The target is acyl carrier protein from Bacteroidota: MNNSEKLLNVFSNALGIRKDKVNDQLAYQTFPQWDSISHMVLITELEDAFEIQLNDKDVLQMDTYSNVKSQLQKYNISFD

The starting binder is a nanobody, numbered sequentially along its chain: EVQLVESGGGLVQPGGSLRLSCAASGFSISDVKAIGWVRRAPGKGEELVAYIYIGGGRTDYADSVKGRFTISADISKNTAYLQMNSLRVEDTAVYYCAKLSSEGDNIVIHWGQGTLVTVSS

Structure prediction before any mutation:
């Protein structure tokens, strides 16, 4: 499973949505299923799935699907 | 068999303090990914209040409670705590303990039954 597919799975599971609803338009607290609780689940699943420990400053920047990808690249996780 | 039991809620004046406890049974809190507190205020949705990642010790707080609330865990007592200081009327809510655990490839949330906190003059 490549990193892009893994990220789609993480978002789908954490937000409780289908993978085809995961796209660059998703934003924290703008998209109803992405609230403070699902955000906590999302961050925990990111750390688990990618075997990393995210620092507080990077987590603060994870407010859109695109920004999550950008922050993960700091941890040597590339998305083709 | 898995239970989270909250206690320590009550009526308090603005500026006051309360300490909430979340006693876990049927599992060790050292085995969860994270444990924390969610609140539900009248007319509002659920809001994450505070979270501690057991493995790494990272803590997160809602912006509305930063500097006033402190989350902690005592592994030997199998209990998580939320120290709430400088309480405000808007902190009035039912507070739920929640844990995150792995089930297969997924993270799953388990909830307690809640404890009511009322901040009123």
């Amino acid at each position: 499973m490549n990193n892009s597919e893994k990220l789609l799975n993480v978002f789908s599971n954490a937000l409780g949505i289908r993978k085809d609803k995961v796209n660059d338009q998703l934003a924290y607290q703008t998209f109803p299923q992405w609230d403070s609780i699902s955000h906590m689940v999302l961050i925990t699943e990111l750390e688990d799935a990618f075997e990393i420990q995210l620092n507080d400053k990077d987590v603060l920047q994870m407010d859109t699907y695109s920004n999550v990808k950008s922050q993960l690249q700091k941890y040597n996780i590339s998305f083709d | 068999e898995v239970q989270l039991v909250e206690s320590g809620g009550g009526l308090v004046q603005p500026g006051g303090s309360l300490r909430l406890s979340c006693a876990a049974s049927g599992f060790s809190i050292s085995d969860v990914k994270a444990i924390g507190w969610v609140r539900r205020a009248p007319g509002k949705g659920e809001e994450l209040v505070a979270y501690i990642y057991i493995g790494g010790g990272r803590t997160d707080y809602a912006d509305s409670v930063k500097g006033r609330f402190t989350i902690s865990a005592d592994i030997s007592k199998n209990t998580a705590y939320l120290q709430m200081n400088s309480l405000r009327v808007e902190d009035t809510a039912v507070y739920y303990c929640a844990k995150l655990s792995s089930e297969g490839d997924n993270i799953v949330i388990h909830w307690g039954q809640g404890t009511l906190v009322t901040v009123s003059s």

Every structure and outcome here comes from a structure prediction model, and no binding has been measured.

Q: Binder L100, in CDR3, rests against target M40, V41 and T44, while binder N106 touches target N13. What happens with L100->V and N106->Y?

A: The design ranks worse, and the start remains the baseline. The model cannot place the binder reliably. Valine may be too short to fill leucine's place, though either change could be responsible.

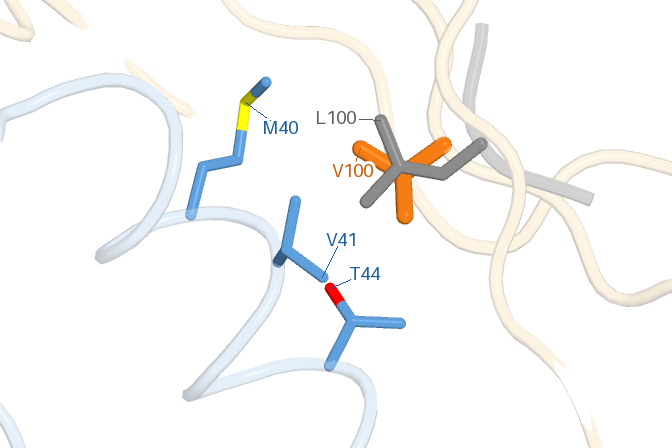
L100->V beside target M40, V41 and T44, with the old side chain gray, the new one orange and target residues blue. Throughout, dashed lines are the polar contacts of just the one model drawn; the description keeps to bonds found in a majority of the models.

Q: Binder R58, in CDR2, forms a salt bridge with target E47 and lies against D56. What if R58->F is paired with N106->F, next to target N13?

A: Predicted binding is weaker, and neither change is kept. No dependable pose emerges. Losing a positive charge beside two acidic residues is a plausible cost, but the two effects cannot be separated.

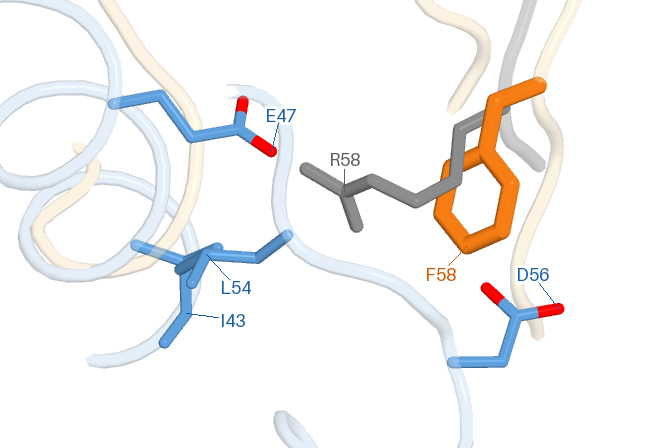
R58->F laid onto the baseline pose, with target I43, E47, L54 and D56.

Q: Binder G56 grazes target Q53, and binder L100 covers target M40, V41 and T44. How do G56->Q and L100->N fare?

A: They rank worse and are dropped. The binder's placement is uncertain. Polar asparagine probably suits that largely hydrophobic patch poorly, although losing the flexible glycine could also matter.

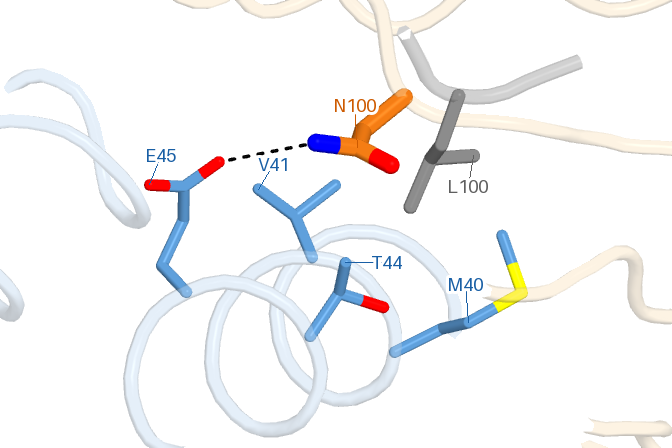
L100->N with target M40, V41, T44 and E45.

Q: Binder Y53, in CDR2, only just reaches target E47, and binder N106 meets target N13. What follows from Y53->R and N106->R?

A: The modelled interface improves, making this the baseline. Binder R53 now lies against target E47 and forms a salt bridge with it, while R106 keeps the contact with target N13. The new charge pair is a likely contributor, but neither change is tested alone.

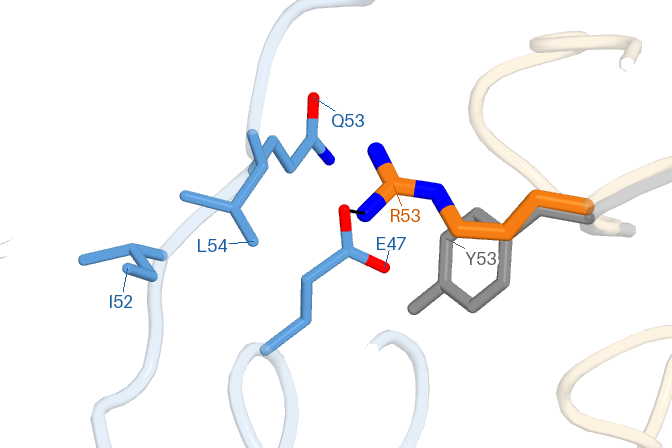
Y53->R with target E47, I52, Q53 and L54.

Q: Binder K33, in CDR1, touches target T44 and pairs with D48. Binder R58 pairs with target E47 and hydrogen bonds to the L54 backbone. What about K33->R with R58->S?

A: The ranking is about the same, so the baseline stays. R33 preserves lysine's contacts, while S58 only skims target L54, N55 and D56. Binder R53 gains contact with target I43 and a salt bridge to D56, which may compensate.

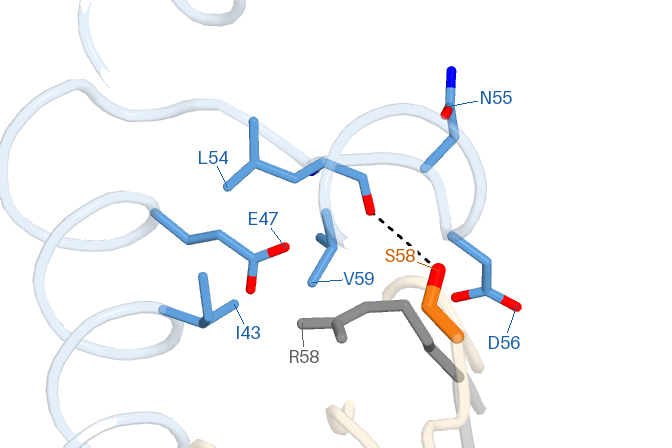
R58->S with target I43, E47, L54, N55, D56 and V59.

Q: Target D48 has a salt bridge to binder K33 and a faint contact with binder S102. What do K33->Y and S102->I do?

A: Predicted binding is far weaker, and both are discarded. The model finds no convincing arrangement. Taking away the acid's charged partner while adding greasy bulk nearby may leave it poorly satisfied.

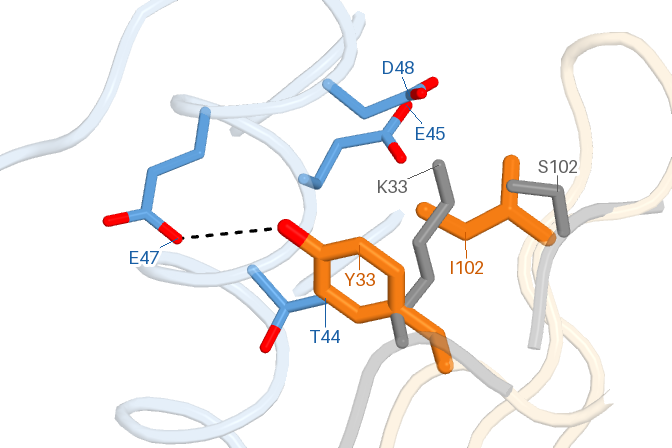
K33->Y and S102->I with target T44, E45, E47 and D48.

Q: And K33->R alone, where lysine meets target T44 and D48?

A: The design ranks about level, and lysine stays. Arginine makes the same contact and salt bridge, suggesting that either long, positive side chain serves.

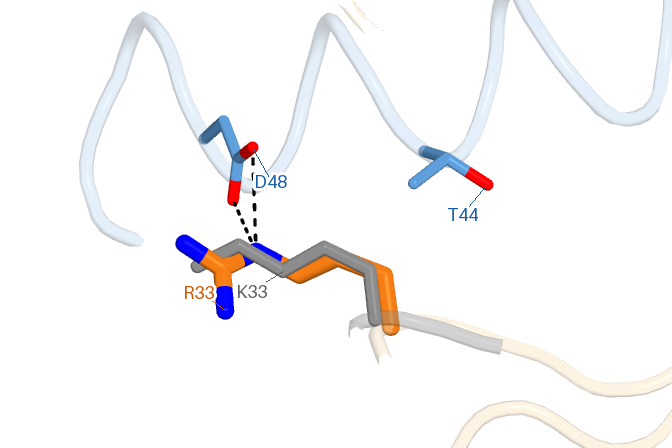
K33->R with target T44 and D48.

Q: Binder R106 leans on target N13. What is the effect of R106->L?

A: Predicted binding is essentially unchanged, and the baseline keeps arginine. Leucine also reaches target N13, so charge seems dispensable here in this background.

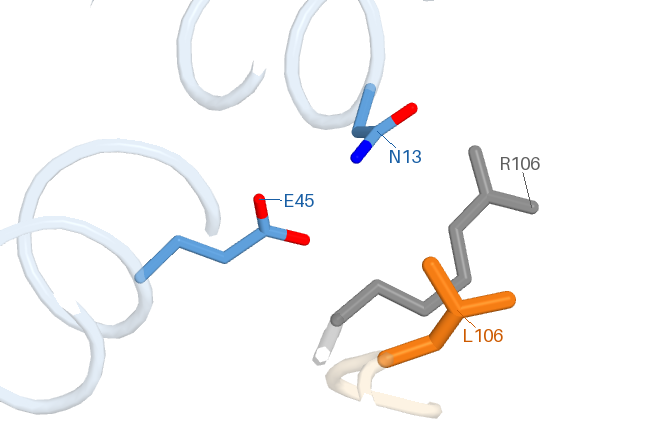
R106->L with target N13 and E45.

Q: Binder S102, in CDR3, brushes target D48. How does S102->G compare?

A: It ranks about the same and is not adopted. Glycine makes no lasting contact, so serine's light touch probably adds little to this baseline.

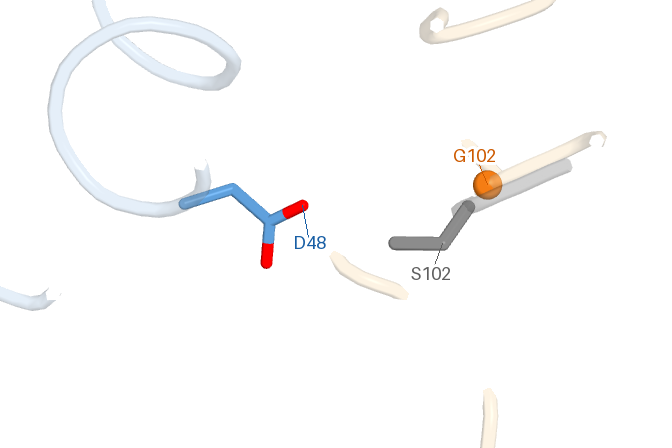
S102->G with target D48.

Q: Binder Y51, in CDR2, sits against target M40. What comes of Y51->T?

A: The modelled interface deteriorates, so tyrosine stays. Threonine still touches target M40, while target D56 gains a salt bridge with binder R58 but also an acidic neighbour, binder D60. A small side chain probably covers methionine less well than an aromatic ring, and repulsion may add to the cost.

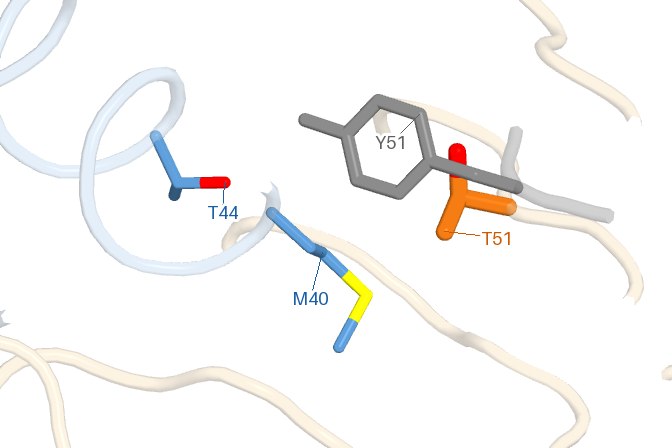
Y51->T with target M40 and T44.

Q: Binder G55, in CDR2, has no consistent contact with the target. Where does G55->P rank?

A: It ranks better and becomes the baseline. Proline itself just grazes target Q53. Binder R53 gains contact with target I43 and a salt bridge to D56, binder K33 settles against target D48, and binder R58 loses its bridge to target E47. Proline restricts the backbone and may hold the loop in a shape that suits R53.

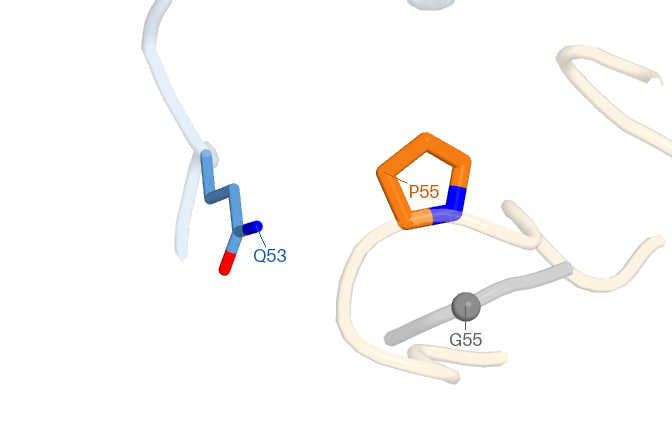
G55->P with target Q53.

Q: Binder K33 touches target T44 and pairs with D48, while binder D105 has a backbone hydrogen bond with target N13. What happens with K33->D and D105->G?

A: The design ranks far worse and is set aside. Its pose is too uncertain to read. Placing a negative charge opposite target D48 is a likely cause, though this pair alone cannot establish that.

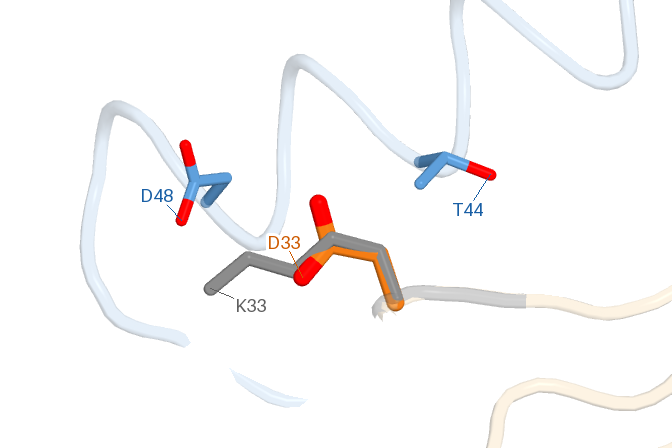
K33->D laid onto the baseline pose, with target T44 and D48.

Q: Binder R53 touches target I43, forms salt bridges with E47 and D56, and hydrogen bonds to the L54 backbone. What does R53->V do?

A: Predicted binding is weaker, and arginine is retained. Valine hardly reaches target E47, and binder D105 loses its bond to target N13. Binder R58 takes up the salt bridge to target E47 and touches D56, but apparently cannot replace everything R53 provides.

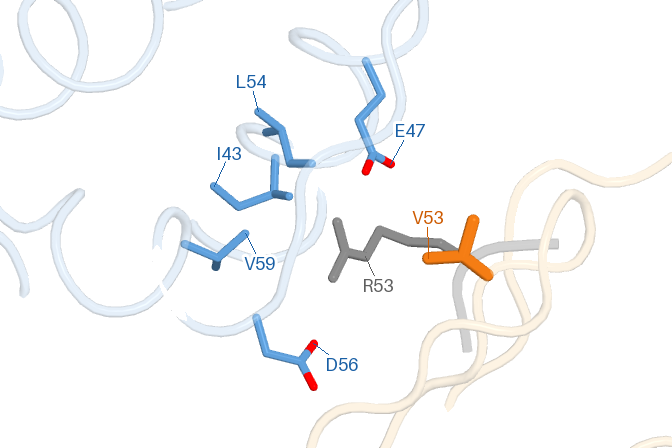
R53->V with target I43, E47, L54, D56 and V59.

Q: What about D105->G alone, at the binder position with the backbone hydrogen bond to target N13?

A: Predicted binding is stronger, and the change joins the baseline. Glycine has no stable target contact, but binder S102 now hydrogen bonds to target D48. Added flexibility, or less negative charge near an acidic target, may explain the gain. This also points to K33->D as the harmful half of the earlier pair.

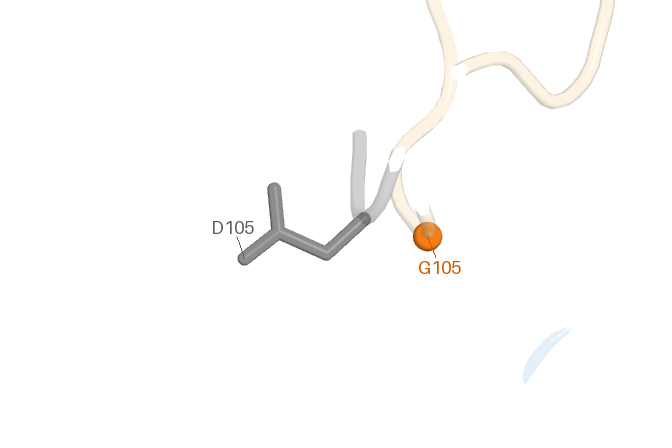
D105->G, with no target residue close enough to be drawn.

Q: Binder Y51 rests on target M40, and binder G56 lightly touches target Q53. How do Y51->R and G56->D fare?

A: The modelled interface deteriorates sharply, and the baseline stands. R51 hydrogen bonds to target T44 and pairs with E47, but leaves M40. Binder D56 only grazes target Q53, and binder W111 gains contact with target I37. Meanwhile binder R53 loses target I43, L54 and D56. The new polar contacts seem not to repay those losses, though the added acid may share the blame.

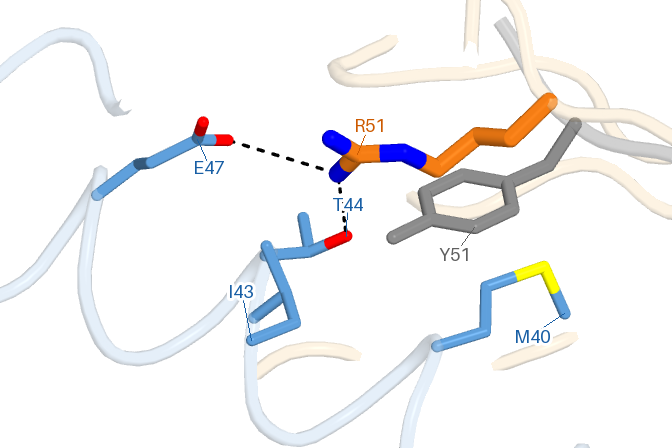
Y51->R with target M40, I43, T44 and E47.

Q: Binder R106 still touches target N13. What does R106->L do now that the baseline carries P55 and G105?

A: This time it ranks worse, so arginine remains. Leucine again touches target N13, so the contacts do not explain the difference. The neighbouring glycine may alter what the loop needs.

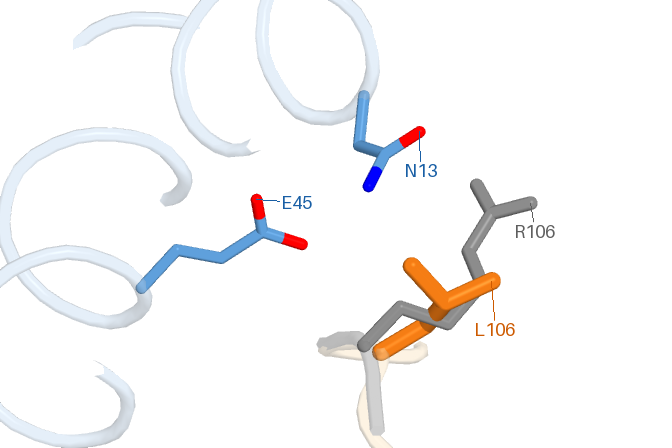
R106->L with target N13 and E45.

Q: Binder L100 lies across target M40, V41 and T44. What results from L100->K?

A: Predicted binding is much weaker, and leucine is kept. The model settles on no trustworthy complex. Burying a charge against methionine and valine is probably costly, since lysine must shed water to fit there.

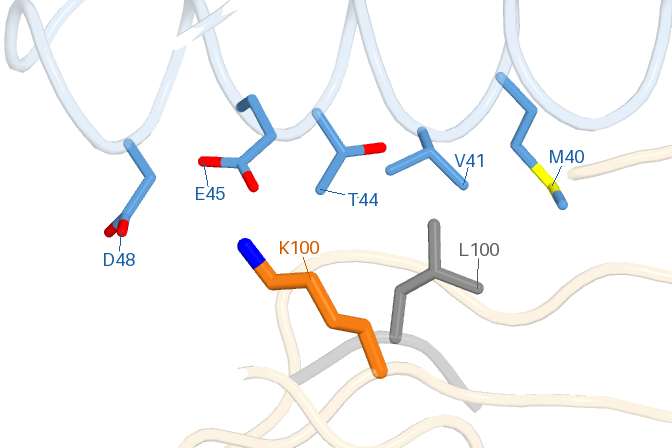
L100->K laid onto the baseline pose, with target M40, V41, T44, E45 and D48.

The best design carries Y53->R, G55->P, D105->G and N106->R. It ranks far better than the start, and its interface is predicted with moderate confidence.

Its sequence is: EVQLVESGGGLVQPGGSLRLSCAASGFSISDVKAIGWVRRAPGKGEELVAYIRIPGGRTDYADSVKGRFTISADISKNTAYLQMNSLRVEDTAVYYCAKLSSEGGRIVIHWGQGTLVTVSS

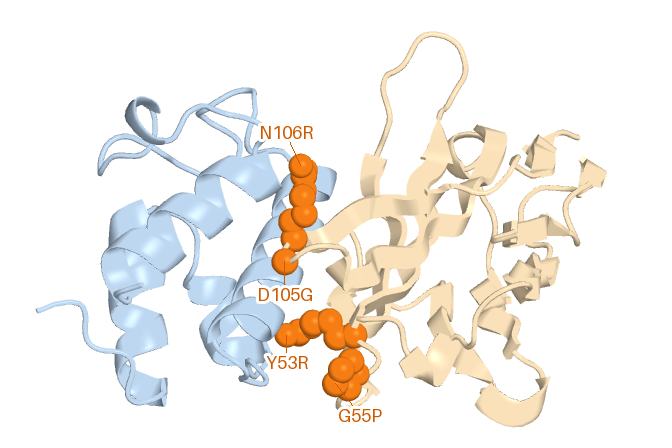
The final complex, with the target pale blue, the binder pale orange and side chains that differ from the start as orange spheres.

The predictions favor a binder that covers the target's helical hydrophobic patch and offers positive charges to the acids beside it. Binder Y51, L100, I107 and I109 together cover target M40, V41 and T44, with an aromatic ring preferred at 51 and leucine at 100. Framework V38 and L48 extend that cover to target I37 and S36, although they, like I107 and I109, are never varied.

Around this patch, the predictions favor lysine or arginine at binder position 33 for target D48, and arginine at 53 for target E47 and D56. Proline at 55 and glycine at 105 appear to help indirectly, and with both present, arginine outranks leucine at 106. They disfavor small or charged residues at 51 and 100, a short hydrophobic side chain at 53, and loss or reversal of the positive charge at 33.